The target was a CYTH domain-containing protein from Eubacteriales.

Target sequence: MEIERRWLVNGWPELEHAAVIHMDQGYFATHPAVRIRREARQGGPCQYIVCFKGKGGLVREEIELPVTAAQYQALAGMLTGPMIQKEQRRYPLPGGLILEVNQVDRDLDTGFFYAEVEFPDEAAARAWVPPENLRTYLSRETTGQSGESMAAYWARTRVSC

Starting binder sequence: MMTEEERDFKEYYEEPAEVLDRLLEILAEPGKQLTQEMVERLQEAARRGDWKGFLEILRERRQ

This is the structural model for those sequences.
């Protein structure tokens, strides 16, 4: 299970990040979501993942299968469009939480930013209020809005275009 | 950026069934994230449109 809240944001927050991850990803289906992704952590190893996500908003079924680079390359060759390019920066928050801010497709006119926070349980997620310094930055919550998902974005920007 | 429920963003997409079949077969090759038996069950669930059962099969895999 994955428990997360999500916001549309206008750019990088005025905070110091602790990590930078470069990602490529693409989708084979949106219901359930069938996604492949490469994660290249700055200063760290590259990882390749196949992910299956069920329906849901705040709480979603999520199954991740690590794959080899060779498997990833074979899967990537089956995609119908160019991969989504994403830069994720991670910012520590009080209580051991992490704000993940993503810049999507920086070189395309469809590009945008969004932020996420993952929670240990549903009660923690529902009770959480952004710190005062992030209240305005995190004012456009999109949790559970399927039209704002990365799968929906793939469909709109890579399929039939 | 955001509008109402009739957003002009397309939400639904699915590759032809043979593409998903091939994806699942790749996951049974080197790396062996799935067994051949699981691949056959997953392919059958997908053909029935039983996505709840599909996800349940994935949860059964030995780690």
């Amino acid at each position: 299970m994955e428990i997360e809240r999500r916001w549309l944001v206008n750019g990088w927050p005025e905070l110091e990040h602790a990590a930078v991850i470069h990602m490529d990803q693409g989708y084979f289906a949106t219901h359930p979501a069938v996604r492949i992704r490469r994660e290249a952590r700055q200063g760290g190893p590259c990882q390749y993942i196949v992910c299956f996500k069920g329906k849901g908003g705040l709480v979603r079924e999520e199954i991740e299968l690590p794959v080899t680079a060779a498997q990833y390359q074979a899967l990537a060759g089956m995609l119908t469009g160019p991969m989504i390019q994403k830069e994720q920066r991670r910012y520590p928050l009080p209580g051991g939480l992490i704000l993940e801010v993503n810049q999507v497709d920086r070189d395309l006119d469809t590009g945008f930013f969004y932020a996420e926070v993952e929670f240990p349980d549903e009660a923690a997620a529902r009770a959480w209020v952004p710190p005062e310094n992030l209240r305005t930055y995190l004012s456009r919550e999109t949790t559970g809005q399927s039209g704002e998902s990365m799968a929906a974005y793939w469909a709109r920007t890579r399929v039939s275009c | 950026m955001m509008t109402e429920e009739e957003r002009d963003f397309k939400e639904y997409y699915e590759e032809p069934a043979e593409v998903l079949d091939r994806l699942l077969e790749i996951l049974a090759e080197p790396g062996k994230q799935l067994t051949q038996e699981m691949v056959e069950r997953l392919q059958e669930a997908a053909r029935r449109g039983d996505w709840k059962g599909f996800l349940e099969i994935l949860r059964e895999r030995r780690q």

Every structure and every effect on binding described here is a model's prediction, and none was measured.

## Candidate 1: E15Y

The binder's Glu15 sat in a loop and had no lasting contact with the target. With tyrosine there, computed binding dropped sharply, and the substitution was discarded. The binder could no longer be placed reliably on the target, a loss that the old contacts did not explain.

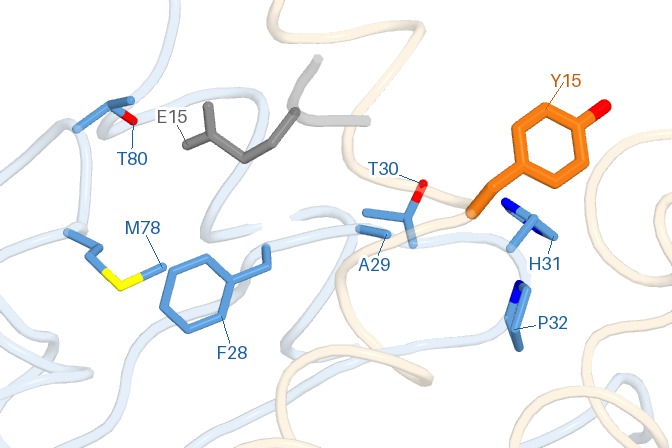
E15Y overlaid on the earlier pose near target Phe28 to Pro32, with the old side chain gray, the new one orange and target residues blue. Here and below, any dashes link polar atoms that lie close in one sampled model; some don't hold up in repeat predictions, and the text doesn't count them.

## Candidate 2: K10V+Y13M+Q33L

In the binder's first helix, Lys10 made no consistent contact, while Tyr13 hydrogen-bonded to target Thr80 and rested against Val159. The loop residue Gln33 lay against target Leu65 and Val67 and hydrogen-bonded to Gln71 and the Pro66 backbone.

The candidate ranked about level with the starting design, which was retained. In a shifted pose, Val10 stayed unengaged, Met13 formed a backbone-to-backbone hydrogen bond with target His31, Leu33 met target Leu65 and Pro66, and binder Glu15 reached target Ala29. These contacts may have offset the lost hydrogen bonds.

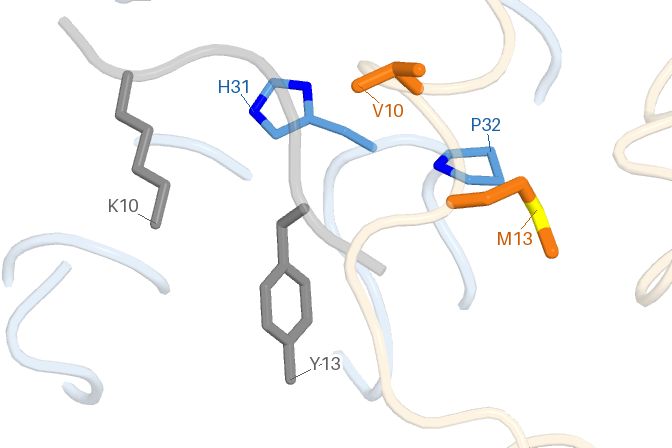
Y13M and K10V with target His31 and Pro32, the old binder overlaid on the new pose.

## Candidate 3: D8P

Asp8, in the binder's first helix, had no stable partner on the target. Proline was predicted to diminish binding greatly and was not kept. No dependable pose emerged. Proline lacks the amide hydrogen needed for helical hydrogen bonding, so it may have distorted the helix.

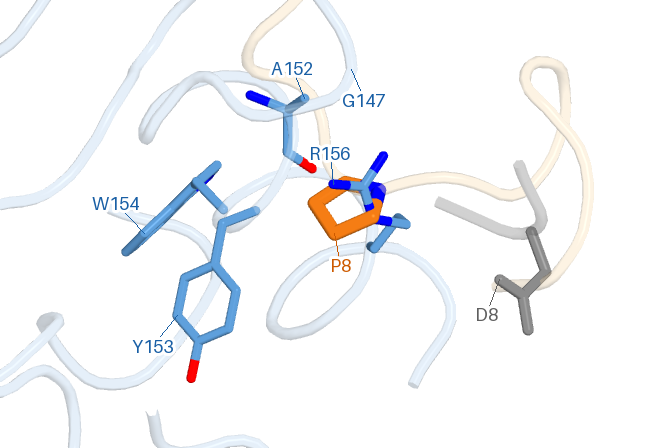
D8P overlaid on the earlier pose, near target Ala152, Tyr153, Trp154 and Arg156.

## Candidate 4: L27M

Leu27, in the binder's second helix, rested on Val50 in a target strand. The methionine candidate ranked far lower and was set aside. Its placement on the target was uncertain. Both residues are hydrophobic, so the site may have depended on leucine's compact, branched shape.

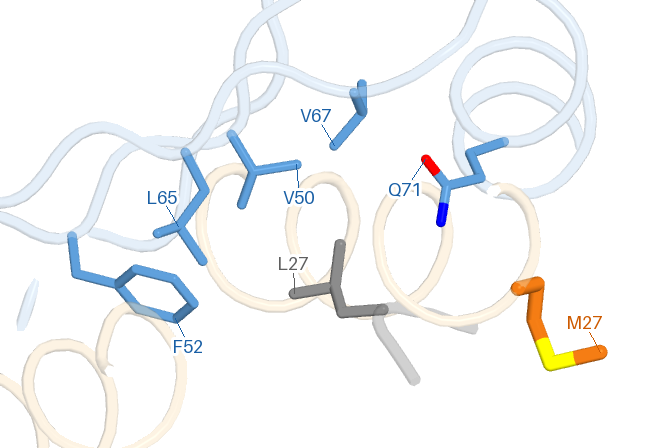
L27M overlaid on the earlier pose, with target Val50, Phe52, Leu65, Val67 and Gln71.

## Candidate 5: M2G+E11Q+L58S

Neither Met2, near the binder's N-terminus, nor Glu11, in its first helix, consistently touched the target. Leu58, in the last helix, lay against the target strand residues Phe52 and Ile63.

Computed binding went down steeply, and the set was rejected. The model found no convincing pose. Trading a hydrophobic contact for a small, polar serine was a plausible cause, though it was not tested alone.

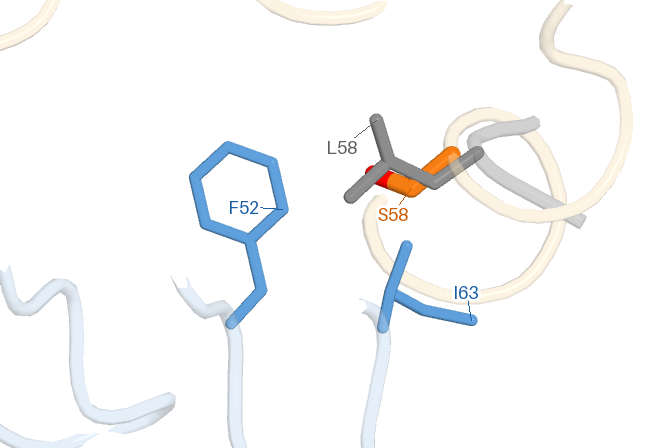
L58S with target Phe52 and Ile63.

## Candidate 6: Y12L

The binder's Tyr12, in the first helix, held no regular contact with the target. Leucine left computed binding essentially unchanged, so the starting design stayed. The pose shifted and Leu12 touched target Ala29, but this small nonpolar contact apparently brought no net benefit.

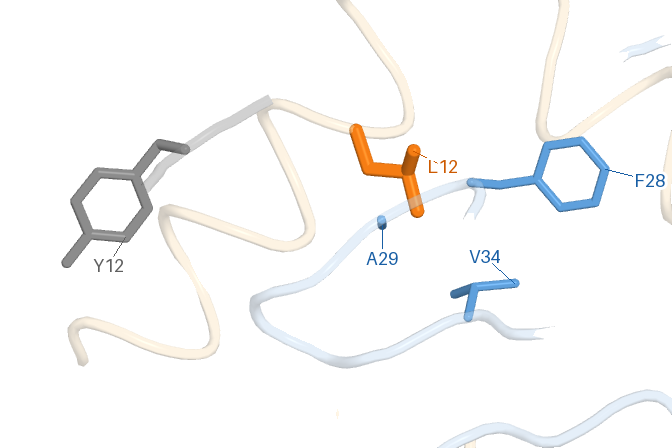
Y12L with target Phe28, Ala29 and Val34, the old binder overlaid on the new pose.

## Candidate 7: I26Y

Ile26, in the binder's second helix, nestled against Gln71, Ala74 and Leu75 of a target helix, and its backbone hydrogen-bonded to Gln71. Tyrosine was predicted to diminish binding severely and was dropped. The complex had no reliable arrangement, perhaps because the long aromatic side chain could not fit between the helices.

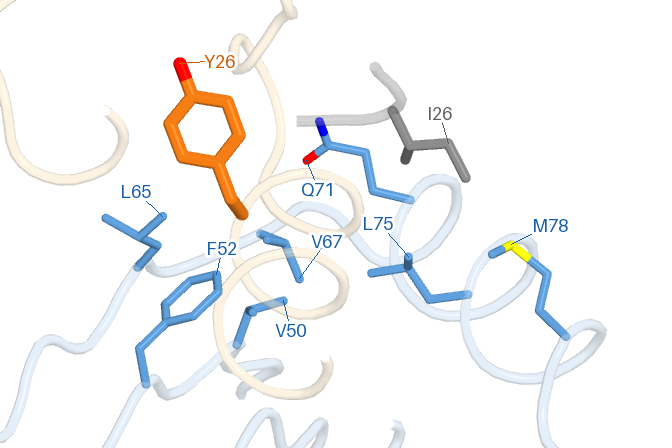
I26Y overlaid on the earlier pose, with target residues including Val50, Gln71, Leu75 and Met78.

## Candidate 8: K10W+Y13Q+L34W

The binder's Lys10 was unengaged, Tyr13 contacted target Thr80 and Val159, and the loop residue Leu34 only grazed target Leu65. This combination ranked lower than the starting design and was not adopted.

The pose moved, putting Trp10 on target Phe28 and Ala29 and Gln13 against Phe28, with a hydrogen bond to its backbone. Trp34 still only brushed Leu65. Binder Phe9, Tyr12 and Leu55 gained contacts with target His31, Val159 and Phe52, respectively. However, binder Leu27 left target Val50, and binder Gln33 lost its hydrogen bonds. Those losses may have outweighed the gains.

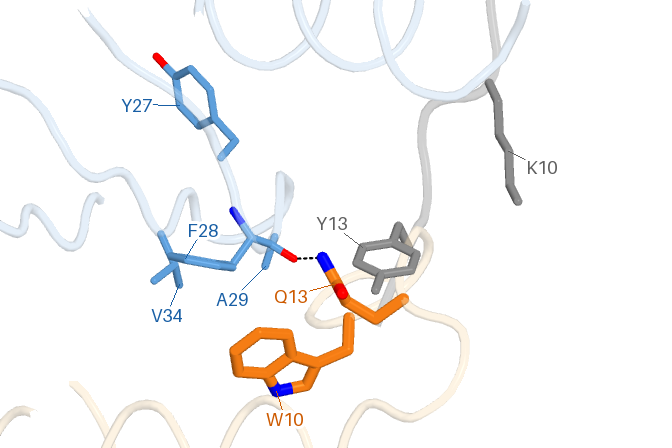
Y13Q and K10W with target Tyr27, Phe28, Ala29 and Val34, the old binder overlaid on the new pose.

## Candidate 9: I26R

This substitution again replaced binder Ile26, which sat against target Gln71, Ala74 and Leu75. Computed binding fell heavily, and isoleucine stayed. As with tyrosine, no trustworthy pose was found. Both replacements are longer and more polar, suggesting that this spot suited a compact hydrophobic residue.

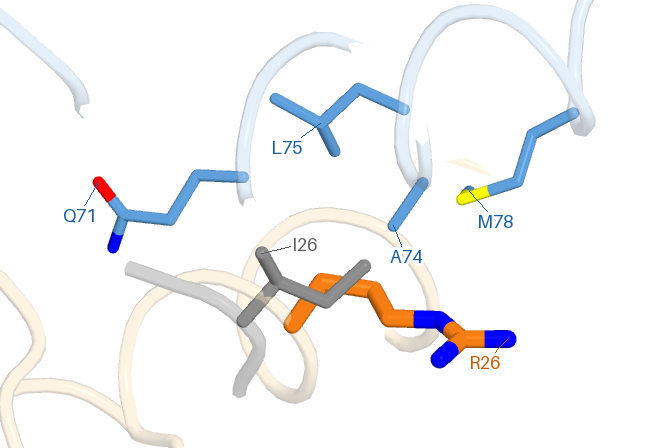
I26R with target Gln71, Ala74, Leu75 and Met78.

## Candidate 10: F9W+Y12F+E56A

Phe9 and Tyr12 in the binder's first helix and Glu56 in its last all lacked persistent target contacts. Together, the substitutions were predicted to boost binding, and this candidate became the best design so far.

In an altered pose, Trp9 lay on target Phe28 and Ala29. Phe12 spread across target Tyr27 through Thr30 and reached Trp154, Ala155 and Val159, while Ala56 made no contact. The aromatic rings probably helped by covering nonpolar surface, although no substitution could be credited individually.

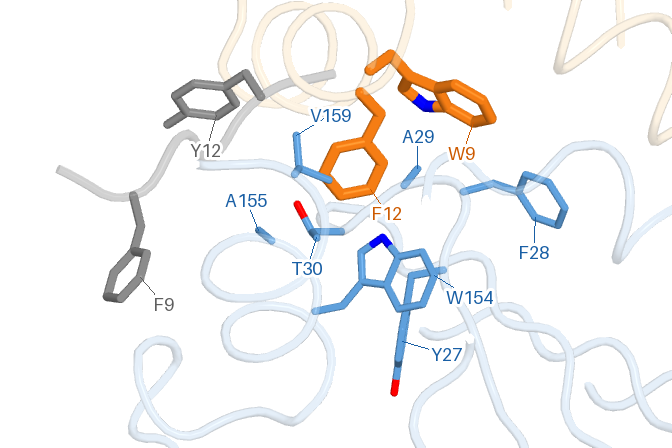
Y12F and F9W with target Tyr27 to Thr30, Trp154, Ala155 and Val159, the old binder overlaid on the new pose.

## Candidate 11: L34F

The binder's loop residue Leu34 just skimmed target Leu65. With phenylalanine, the candidate ranked lower than the best design so far and was discarded. Phe34 did settle against Leu65, but binder Leu27 lost target Val50, and binder Gln33 lost target Val67 and its hydrogen bond to Gln71. Similar losses had appeared in the candidate containing L34W, so an aromatic ring here may have displaced its neighbors.

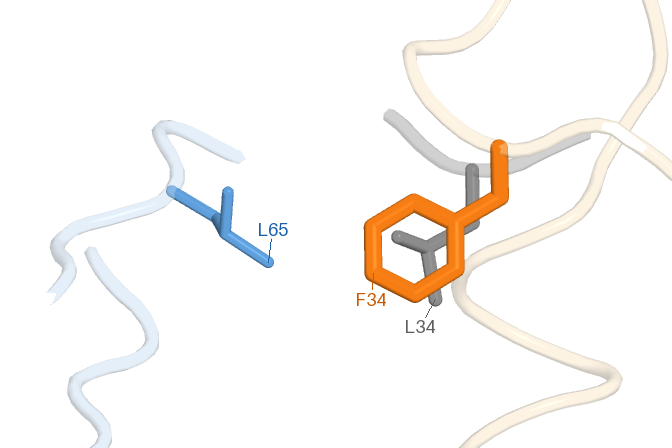
L34F with target Leu65.

## Candidate 12: L27E

In the best design so far, binder Leu27 touched both Val50 and Phe52 of the target. Glutamate sent computed binding far down and was rejected. The model could not settle on a pose. A carboxylate would be costly to bury against these nonpolar residues, though the earlier methionine result suggested that shape mattered too.

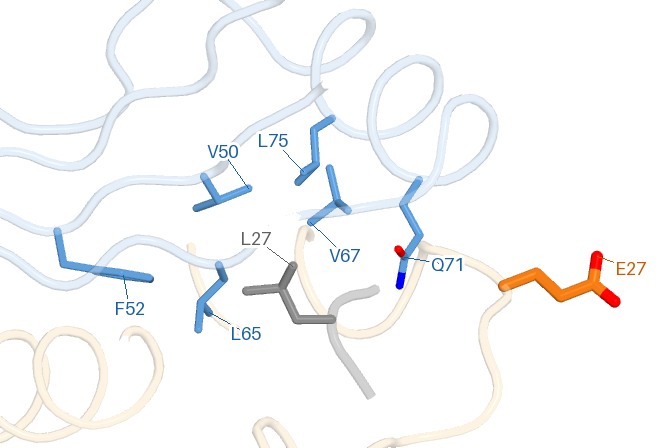
L27E overlaid on the earlier pose, with target residues including Val50, Phe52 and Leu75.

## Candidate 13: L34I

Binder Leu34, in marginal contact with target Leu65, was exchanged for its isomer. Computed binding went up, and the candidate, now carrying F9W+Y12F+E56A+L34I, became the best design so far.

Ile34 itself had no lasting target contact. Elsewhere, binder Glu5 gained a hydrogen bond to the backbone of target Lys55, and binder Trp9 reached target Pro32 and Phe52. Binder Phe12 gave up target Tyr27, Thr30 and Trp154. The benefit therefore seemed indirect, perhaps arising from a better seating of the first helix.

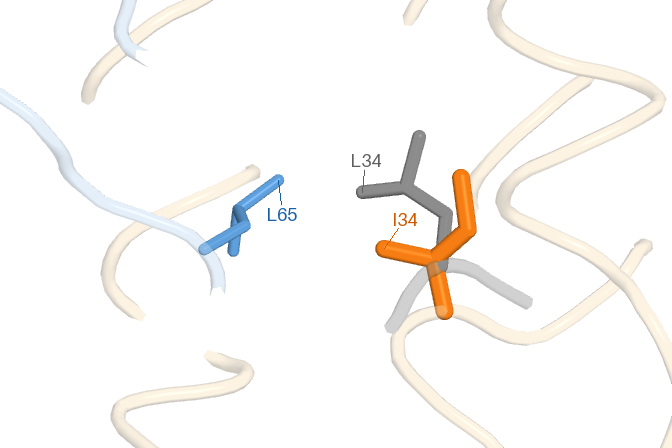
L34I with target Leu65.

## Candidate 14: L55M

Leu55, in the binder's last helix, leaned on Glu61 in a target loop. Methionine was predicted to diminish binding substantially and was not carried forward. Met55 kept that contact and added target Phe52 and Ile63, while binder Glu5 slipped off target Pro32. These changes did not readily explain so large a drop, and touching more of the target had been no advantage.

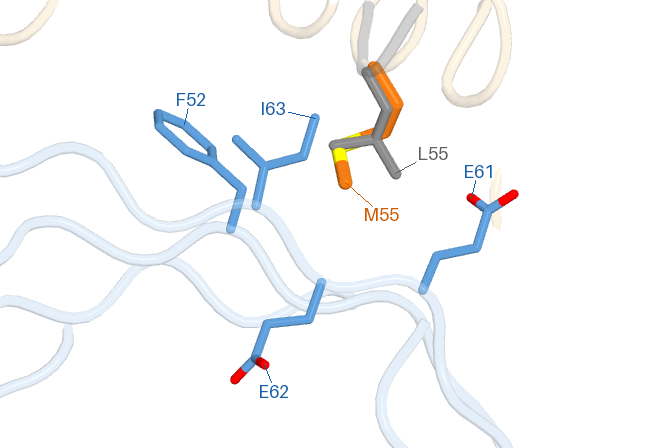
L55M with target Phe52, Glu61, Glu62 and Ile63.

## Candidate 15: Q63I

Gln63, the binder's C-terminal residue, formed no sustained contact with the target. The isoleucine candidate ranked much lower, so glutamine remained. Ile63 of the binder was equally unengaged, and the contacts offered no explanation.

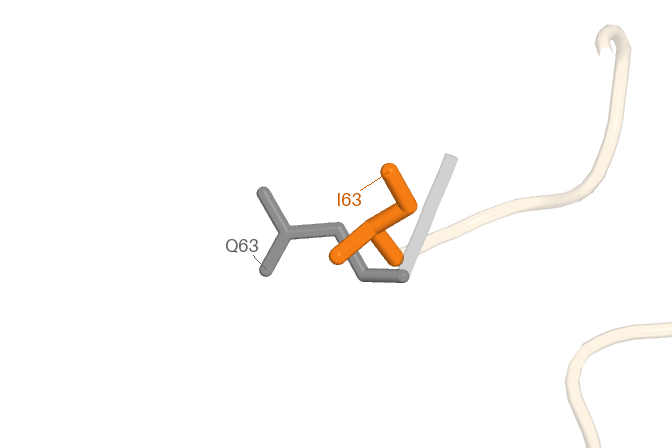
Q63I, with no target residue close enough to be drawn.

## Candidate 16: E11R+A17G+K32E

The binder's Glu11, in the first helix, and Ala17, in a loop, had no regular target contacts. Lys32, in another loop, lightly touched target Gln71.

Computed binding declined sharply, and none of the substitutions was kept. The new residues did not engage the target, and binder Trp9 lost target Phe52. The charge reversals or glycine's flexibility might have unsettled the binder, but their effects could not be separated.

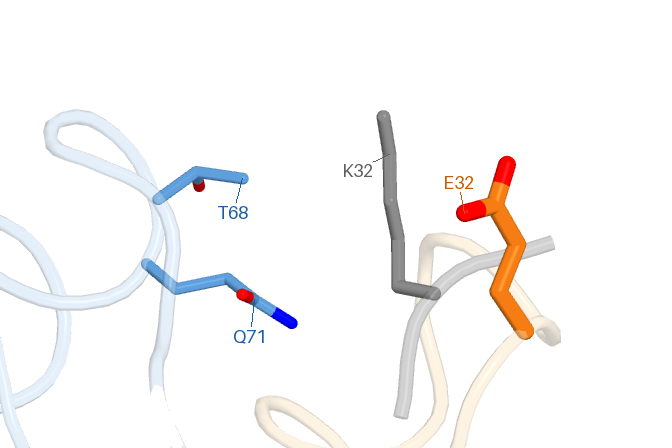
K32E with target Thr68 and Gln71.

## Candidate 17: E5I

Glu5, in the binder's first helix, lay against target Pro32 and hydrogen-bonded to the backbone of target Lys55. With isoleucine the candidate ranked far lower and was abandoned.

Ile5 made no stable contact. Binder Trp9 moved from target Pro32 and Phe52 back to Phe28 and Ala29, binder Phe12 regained target Thr30, and binder Trp51 lost target Lys53. Glutamate's hydrogen bond had probably helped hold the first helix in position.

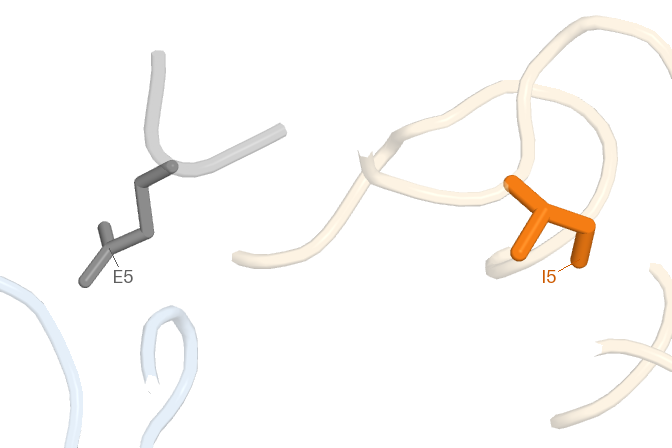
E5I with the old binder overlaid on the new pose and no target residue close enough to be drawn.

## Candidate 18: Q33W

The binder's loop residue Gln33 lay against target Pro66 and Val67 and hydrogen-bonded to Gln71 and the Pro66 backbone. Tryptophan was predicted to diminish binding strongly and was rejected. Trp33 kept both interactions with Pro66 but lost Val67 and Gln71. Since leucine had been tolerated here in an earlier combination, the ring's bulk may have mattered more than the missing hydrogen bond.

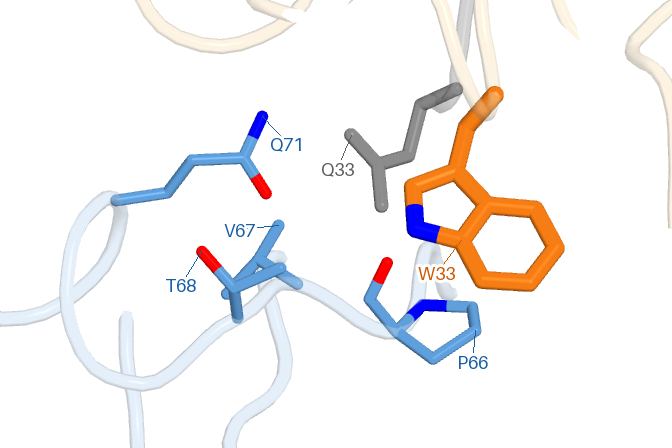
Q33W with target Pro66, Val67, Thr68 and Gln71.

## Candidate 19: L23R+L58V+R61M

Leu23, in the binder's second helix, contacted target Phe28 and Leu75. In the last helix, Leu58 met target Phe52 and Ile63, and Arg61 lay along target Leu65.

Computed binding went down a long way, and the set was discarded. No credible pose remained. Placing a charge among hydrophobic residues at position 23 and shortening residue 58 could each have hurt, but no substitution was isolated.

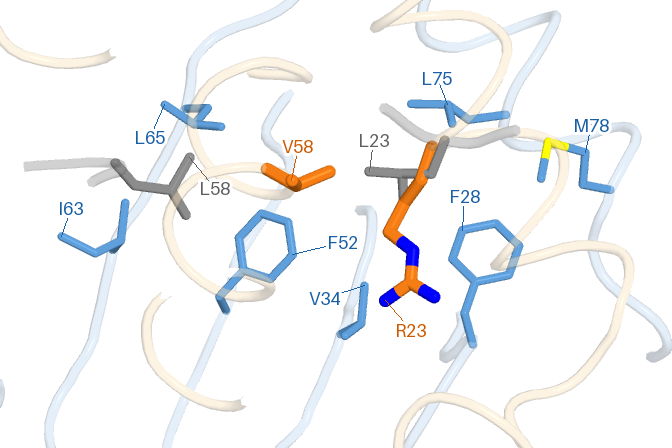
L23R and L58V overlaid on the earlier pose, with target residues including Phe28, Phe52, Ile63 and Leu75.

## The final design

The best design overall was candidate 13, with F9W+Y12F+L34I+E56A. It ranked far higher than the starting design, and its interface was predicted with confidence.

Final binder sequence: MMTEEERDWKEFYEEPAEVLDRLLEILAEPGKQITQEMVERLQEAARRGDWKGFLAILRERRQ

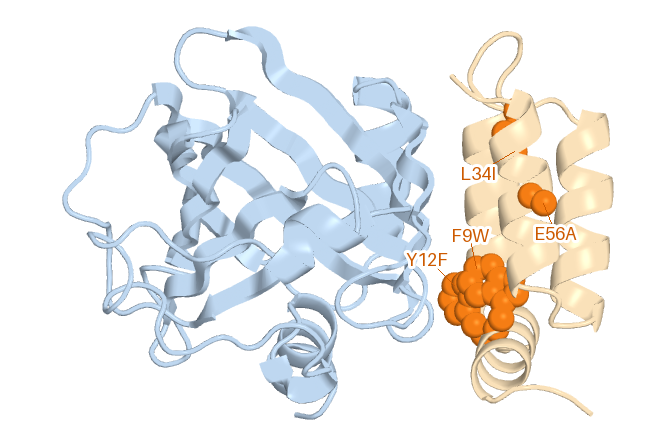
The final complex, with the target pale blue, the binder pale orange and the side chains that differ from the start as orange spheres.

## What the predictions favored

The predictions favored hydrophobic side chains over the target's strands and adjoining helix. In the binder's first helix, aromatic residues served this role: Trp9 on target Pro32, Val34 and Phe52, and Phe12 on target Phe28 and Ala29. The second helix used compact aliphatic residues, with Val19 and Leu23 at target Phe28, and Ile26 at target Gln71, Ala74 and Leu75. Leucine was preferred at binder position 27, although it held no steady contact in the final model. In the last helix, Trp51, Phe54 and Leu58 gathered around target Phe52, and Leu55 rested on target Glu61.

Polar contacts complemented this packing. Binder Glu5 hydrogen-bonded to the target Lys55 backbone, and binder Gln33 to target Gln71 and the Pro66 backbone. Binder Glu4 and Arg59 formed salt bridges with target Lys55 and Glu61, though neither was varied.

The predictions disfavored long or charged residues at binder positions 26 and 27, methionine at 55, aromatic bulk at 33 and 34 (where isoleucine was preferred), isoleucine at 5 and proline in the first helix. Smaller residues at 58 also fared poorly, but were tried only in combinations. Even positions without target contacts, such as 15 and 63, were not safe to change freely.